Designing a minibinder for bacteriophage lambda head decoration protein D

A site built mostly from loops, with exposed backbone and acidic side chains among small nonpolar patches, poses a chemical problem: a binder must cover the greasy surface while compensating polar groups for the water they lose. Here that site belongs to a bacteriophage lambda head decoration protein D from Chromatiaceae. All structures and binding effects are computed predictions, and none is measured.

Target sequence: MTIHVSQTSDAYAPQELVHGNTHMLLAEKVTVASGQTLTAGAILGKGAASKYYTASLNDLAGDPVADGRDDPVGILAHDVDASTADQSALMYTRGDFIEGACAADSSLNAATVKAALRALNIYLIAAE

Starting binder: GNGSLLPLTPEERRNPKLALRRLVDANWPDPEKANRGFELMLAKMYRAAEEGRPFAKSFSPGRIVATPAQIERVRQ

Backbone model:
Amino acid sequence: MTIHVSQTSDAYAPQELVHGNTHMLLAEKVTVASGQTLTAGAILGKGAASKYYTASLNDLAGDPVADGRDDPVGILAHDVDASTADQSALMYTRGDFIEGACAADSSLNAATVKAALRALNIYLIAAE
Amino acid sequence: GNGSLLPLTPEERRNPKLALRRLVDANWPDPEKANRGFELMLAKMYRAAEEGRPFAKSFSPGRIVATPAQIERVRQ
């Protein structure tokens, strides 16, 4: 199955996130939890109530959390303003992505996040 | 920065409870948060072993991977 990505404006730039091999992209629709403003390339984890967050060891108040959001599972495909309400969004679950365009919360080590994503067939590749 | 990994000693690599304590303390400088984080992650580690699954977690200073056998050897 191939997700076809097309662009019709300057507001969407999949080539700035996706490294290549676009026919290998897989994605799913997810709920991004309220209280977040995220950009394309955010590395996501699944938290309580099956809602998604920037992958982090902390909740949005900065306290330790163990609801599963610290396990990276996907890459946010587009900008999402969930600052005041939950928002539906597209998350990539497989593909090749530009490493410098992706980030999780600083509570997680970037190199170990990269390794965890690789085990899920999500590959962060340095731009040439 | 976040790109540096905290080197674990051979003893810490063999004892996942020690590894967890060290990584948690480095991740949360505030002792109250570190103790809470330790409690939460230790419970998840023991639960993983009870379910026959490895415990694997990424922290800012590094990653811990512990098998059920390793976890059972350090359980009190």

Each candidate makes a substitution in the binder and is compared with the baseline, the best design so far.

What is your call on D25S: keep, cut or indifferent? Prediction: indifferent; binding is flat. Neither aspartate nor serine makes steady target contact from this position in binder helix 2, which probably explains why the charge is dispensable. Binder S58 settles against target T112 without evident benefit.

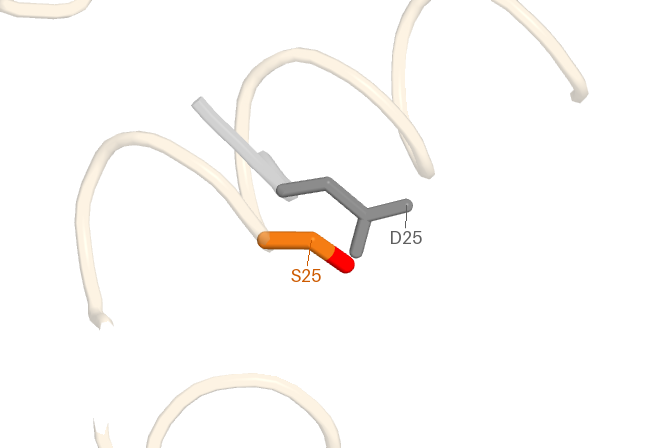
Binder substitution D25S, with the old side chain gray and the new one orange; target residues, blue in these close-ups, are too distant to be drawn. The close-ups each come from a single predicted structure, whose polar contacts are dashed; the text counts only contacts that most of the models share.

What does K33F mean for target engagement? Prediction: probably much weaker engagement. In binder helix 3, K33 hydrogen-bonds to the backbone of target G62 and rests against target P64. With phenylalanine, the binder cannot be placed reliably. A ring could cover proline, but cannot donate that hydrogen bond, a likely cause of the loss.

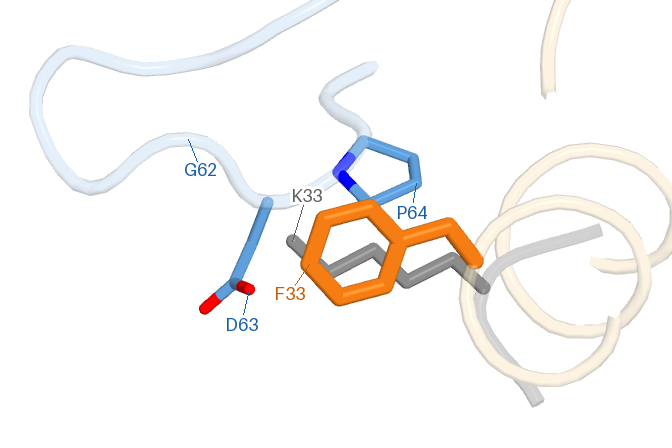
Binder substitution K33F with target G62, D63 and P64.

Would the F59W variant bind better or worse than the baseline? Prediction: worse. F59, in binder strand 1, lies against target L57 and pairs its backbone with target N109. Tryptophan keeps the leucine contact but loses the pairing, while binder K44 and K57 lose their packing against target A66 and D70, respectively. The larger ring may push the strand out of position.

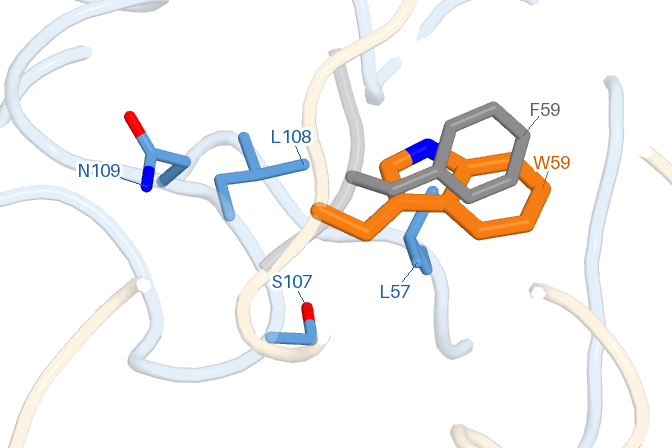
Binder substitution F59W with target L57, S107, L108 and N109.

Does S60I do anything to binding? Prediction: yes, it weakens it greatly. Binder loop residue S60 uses its backbone to hydrogen-bond with target S107 and N109. The isoleucine candidate has no dependable bound arrangement, perhaps because a branched side chain cannot fit where the chains approach so closely.

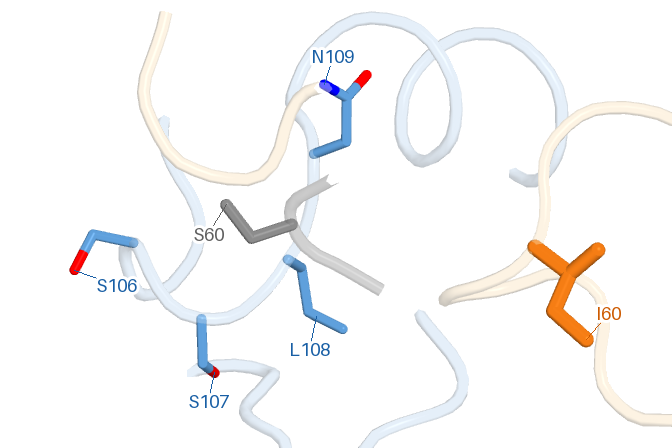
Binder substitution S60I, laid onto the earlier design's pose, with target S106, S107, L108 and N109.

Keep, cut or indifferent on K57R? Prediction: cut; binding worsens. K57, in binder strand 1, lies along target D70 and forms salt bridges with it and target D71. Arginine retains only the bridge to D70. The charge is unchanged, so its broader tip may be the poor fit.

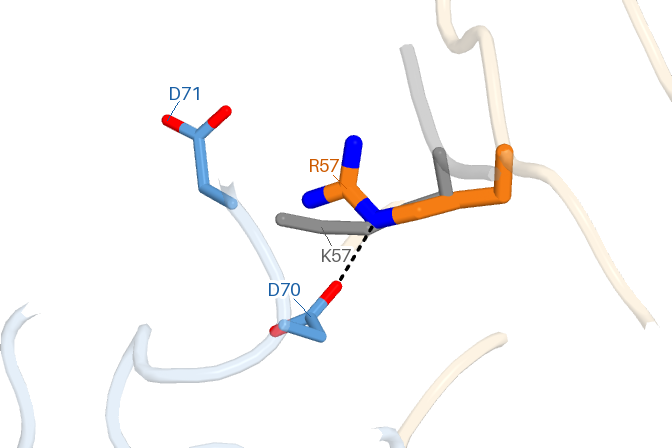
Binder substitution K57R with target D70 and D71.

What is the consequence of R63K for engagement? Prediction: probably no change. R63, in binder strand 2, leans on target T112, whereas lysine only grazes it. That contact appears to contribute little.

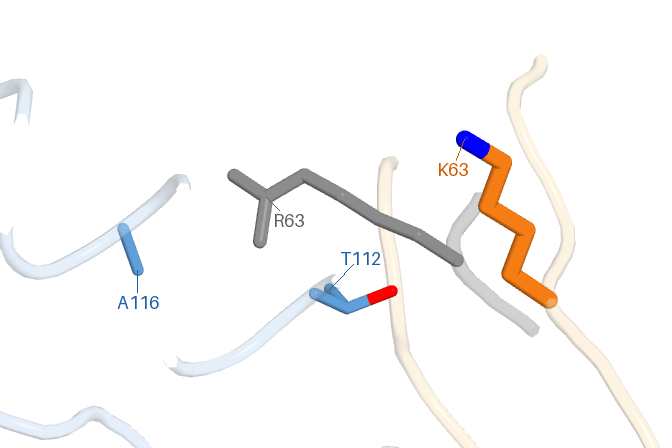
Binder substitution R63K with target T112 and A116.

Would M41F bind better or worse than the baseline? Prediction: worse. M41, in binder helix 3, contacts target A66. Phenylalanine also reaches target L57, V65 and D70, but the binder shifts. Binder W28 gains packing against target N58, and binder K44 trades target A66 for a salt bridge with target D71. Meanwhile, binder F59 and S60 lose their backbone pairing with target N109 and S107. The added contacts apparently cannot repay that loss.

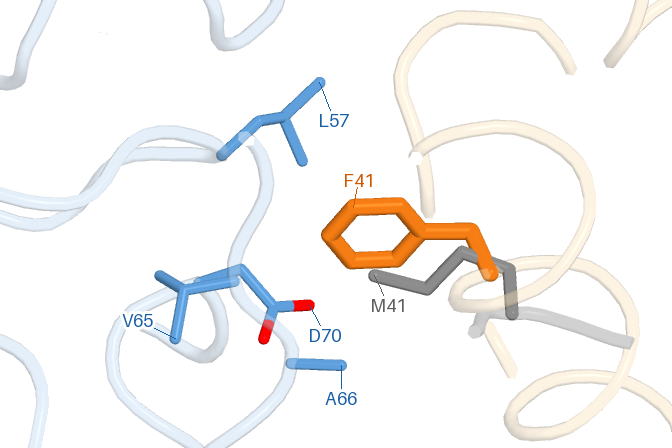
Binder substitution M41F with target L57, V65, A66 and D70.

Does K57F affect binding at all? Prediction: yes, it weakens it severely. Phenylalanine cannot reproduce the binder lysine's salt bridges to target D70 and D71, and the model finds no convincing placement. A bulky nonpolar ring plausibly clashes with carboxylates that favor water or polar partners.

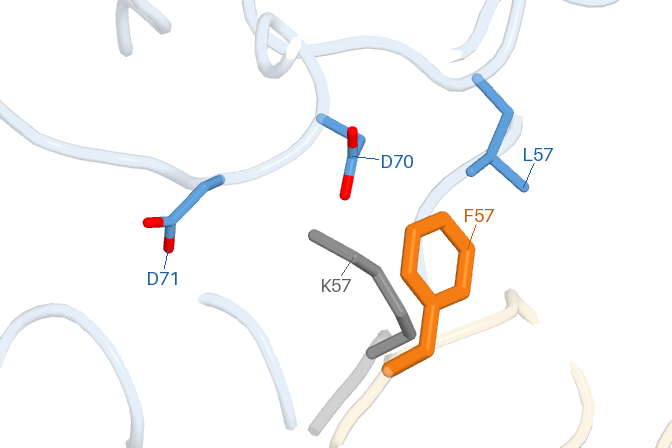
Binder substitution K57F with target L57, D70 and D71.

What is your call on K57A? Prediction: indifferent; binding is flat. Alanine gives up the bridges to target D70 and D71 and makes no lasting contact, while binder K44 leaves target A66. The bridges therefore look dispensable, suggesting that arginine and phenylalanine suffer from the bulk they introduce.

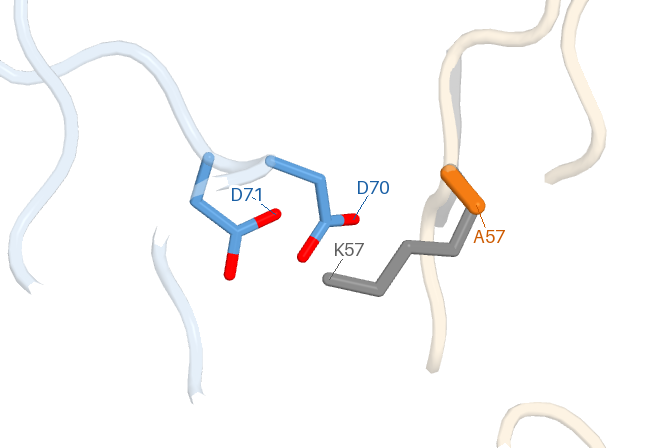
Binder substitution K57A with target D70 and D71.

How does W28F change target engagement? Prediction: probably weaker engagement. Binder loop residue W28 covers target L57 and P64 and hydrogen-bonds to target N58. Phenylalanine touches N58 and P64 but loses L57 and the hydrogen bond; binder S60 also loses its bond to target N109. Tryptophan's wide face and ring NH seem suited to this mixed patch.

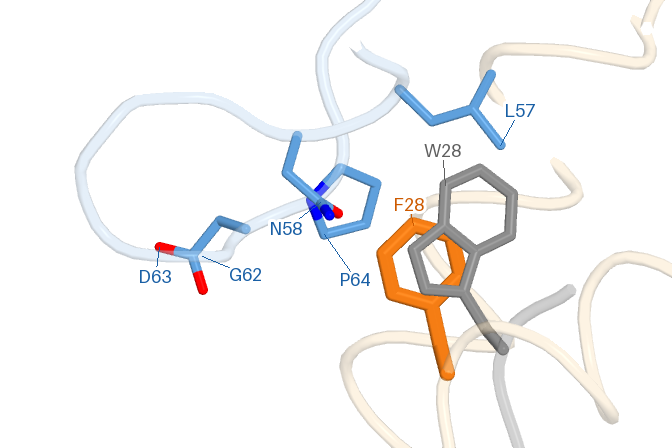
Binder substitution W28F with target L57, N58, G62, D63 and P64.

Would F59L bind better or worse than the baseline? Prediction: far worse. Binder F59 contacts target L57 and pairs with target N109, but with leucine the complex becomes uncertain. Since tryptophan also does worse, phenylalanine's size and flat shape probably matter beyond simple hydrophobicity.

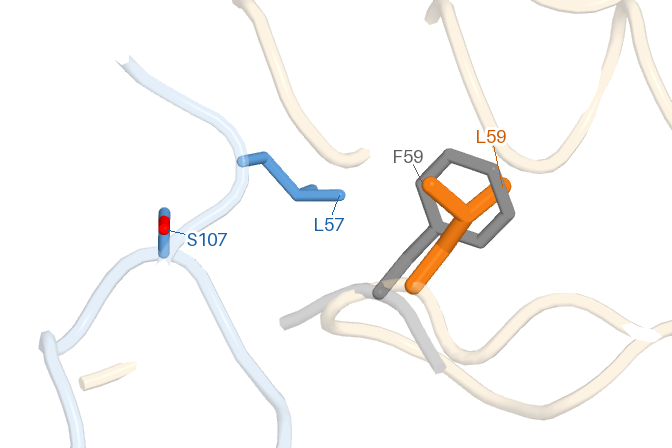
Binder substitution F59L with target L57 and S107.

Does S60P do anything to binding? Prediction: yes, it weakens it drastically. No trustworthy arrangement replaces the one in which binder S60 bonds to target S107 and N109. Proline lacks a backbone NH and restricts the chain's angles, either of which could disrupt that pairing.

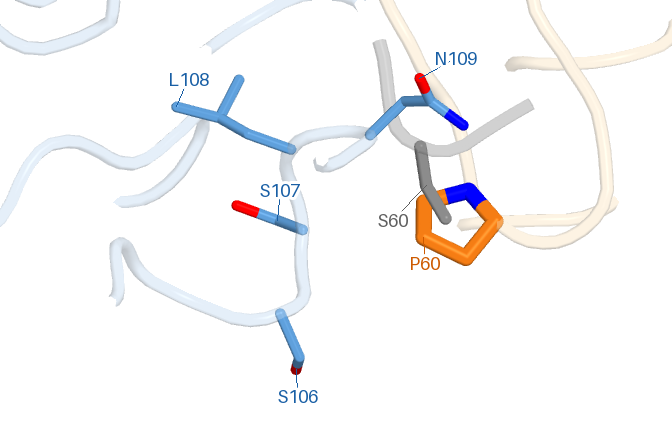
Binder substitution S60P with target S106, S107, L108 and N109.

Keep, cut or indifferent on S60A? Prediction: indifferent; binding holds level. Alanine preserves the backbone bonds to target S107 and N109 and nestles against S107. Taken with isoleucine and proline, this suggests that binder position 60 needs a small residue with an ordinary backbone, and that the hydroxyl is optional.

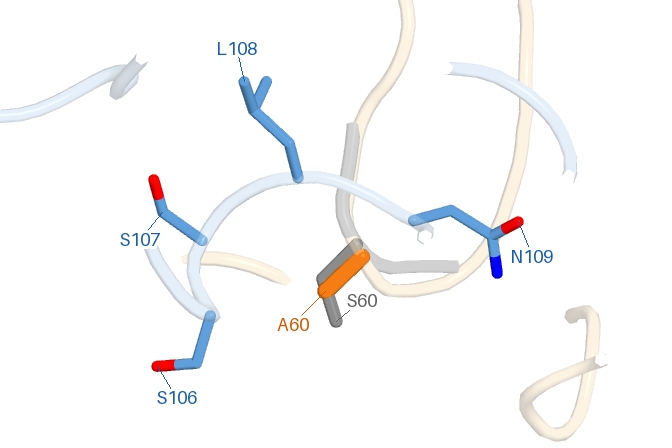
Binder substitution S60A with target S106, S107, L108 and N109.

What does R63A mean for engagement? Prediction: probably stronger engagement. Alanine only brushes target T112, where arginine rested against it. Binder K44 gains a salt bridge with target D71, and binder K57 stops lying along target D70. Lysine also loosened the T112 contact without benefit, so that alone cannot explain the gain; removing a long charged side chain may let the binder settle better. R63A is carried into the baseline.

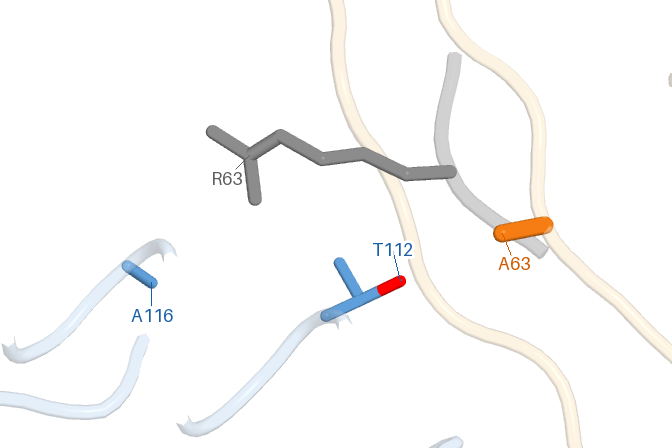
Binder substitution R63A with target T112 and A116.

Would K44H bind better or worse than the baseline? Prediction: far worse. K44, in binder helix 3, now forms salt bridges with target D70 and D71. Histidine contacts target A66 instead, while binder M41 loses A66 and binder K57 regains its packing against D70. Shorter and mostly uncharged, histidine probably cannot satisfy the acidic pair.

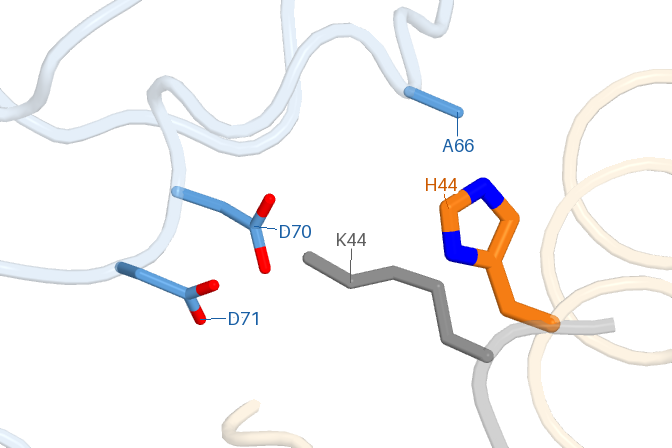
Binder substitution K44H with target A66, D70 and D71.

Does P61K affect binding at all? Prediction: yes, it strengthens it. Neither residue at this binder loop position touches the target steadily, so contacts do not explain the result. Replacing proline might relax the backbone beside binder S60. P61K joins R63A in the baseline.

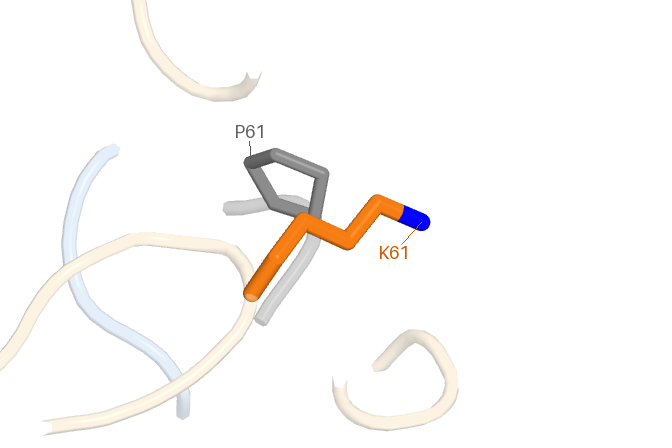
Binder substitution P61K, with no target residue close enough to be drawn.

What is your call on G62T? Prediction: cut; binding worsens sharply. Binder G62, in strand 2, lightly touches target N109 and T112, while threonine makes no stable contact. Binder M41 loses target A66, binder S58 loses its hydrogen bond to target T112, and binder F59 loses its pairing with target N109. Glycine may permit a bend or close approach that threonine prevents.

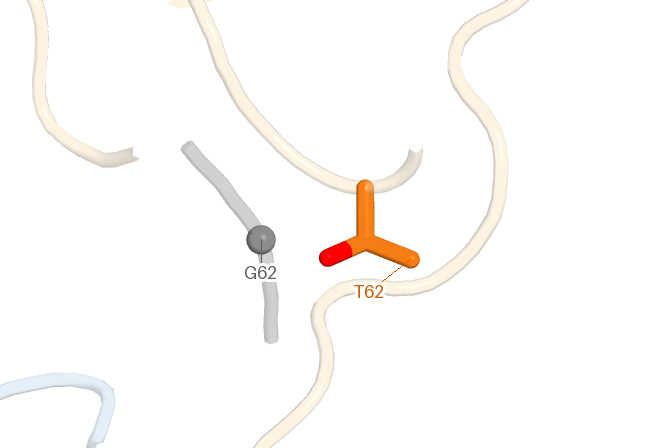
Binder substitution G62T, with the old binder laid onto the new pose and no target residue close enough to be drawn.

The best design overall is P61K+R63A, predicted to bind far better than the starting binder, with a confidently modelled interface.

Final binder: GNGSLLPLTPEERRNPKLALRRLVDANWPDPEKANRGFELMLAKMYRAAEEGRPFAKSFSKGAIVATPAQIERVRQ

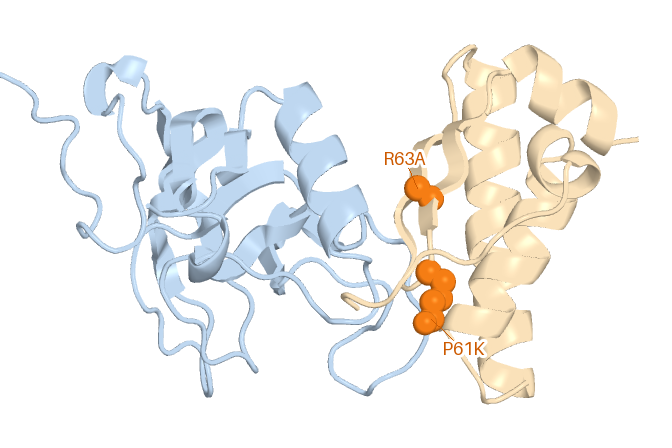
The final complex, with the target pale blue, the binder pale orange and the side chains changed by P61K+R63A as orange spheres.

The predictions favor a binder that preserves backbone pairing with target S107 and N109, using phenylalanine at binder position 59, serine or alanine at 60, and glycine at 62. Across the target loop from L57 to A66, they favor binder W28 for its broad ring and hydrogen bond, K33 for its polar tip, and flexible methionine over phenylalanine at 41. Binder L40 and S58 also contribute contacts, though neither is varied.

Facing target D70 and D71, the predictions favor lysine at binder position 44, while 57 accepts lysine or alanine. Alanine at 63 and lysine at 61 are preferred for less certain reasons. The changes to avoid are bulk at binder position 57, branching or proline at 60, threonine at 62, and larger rings that add contact at the expense of backbone pairing.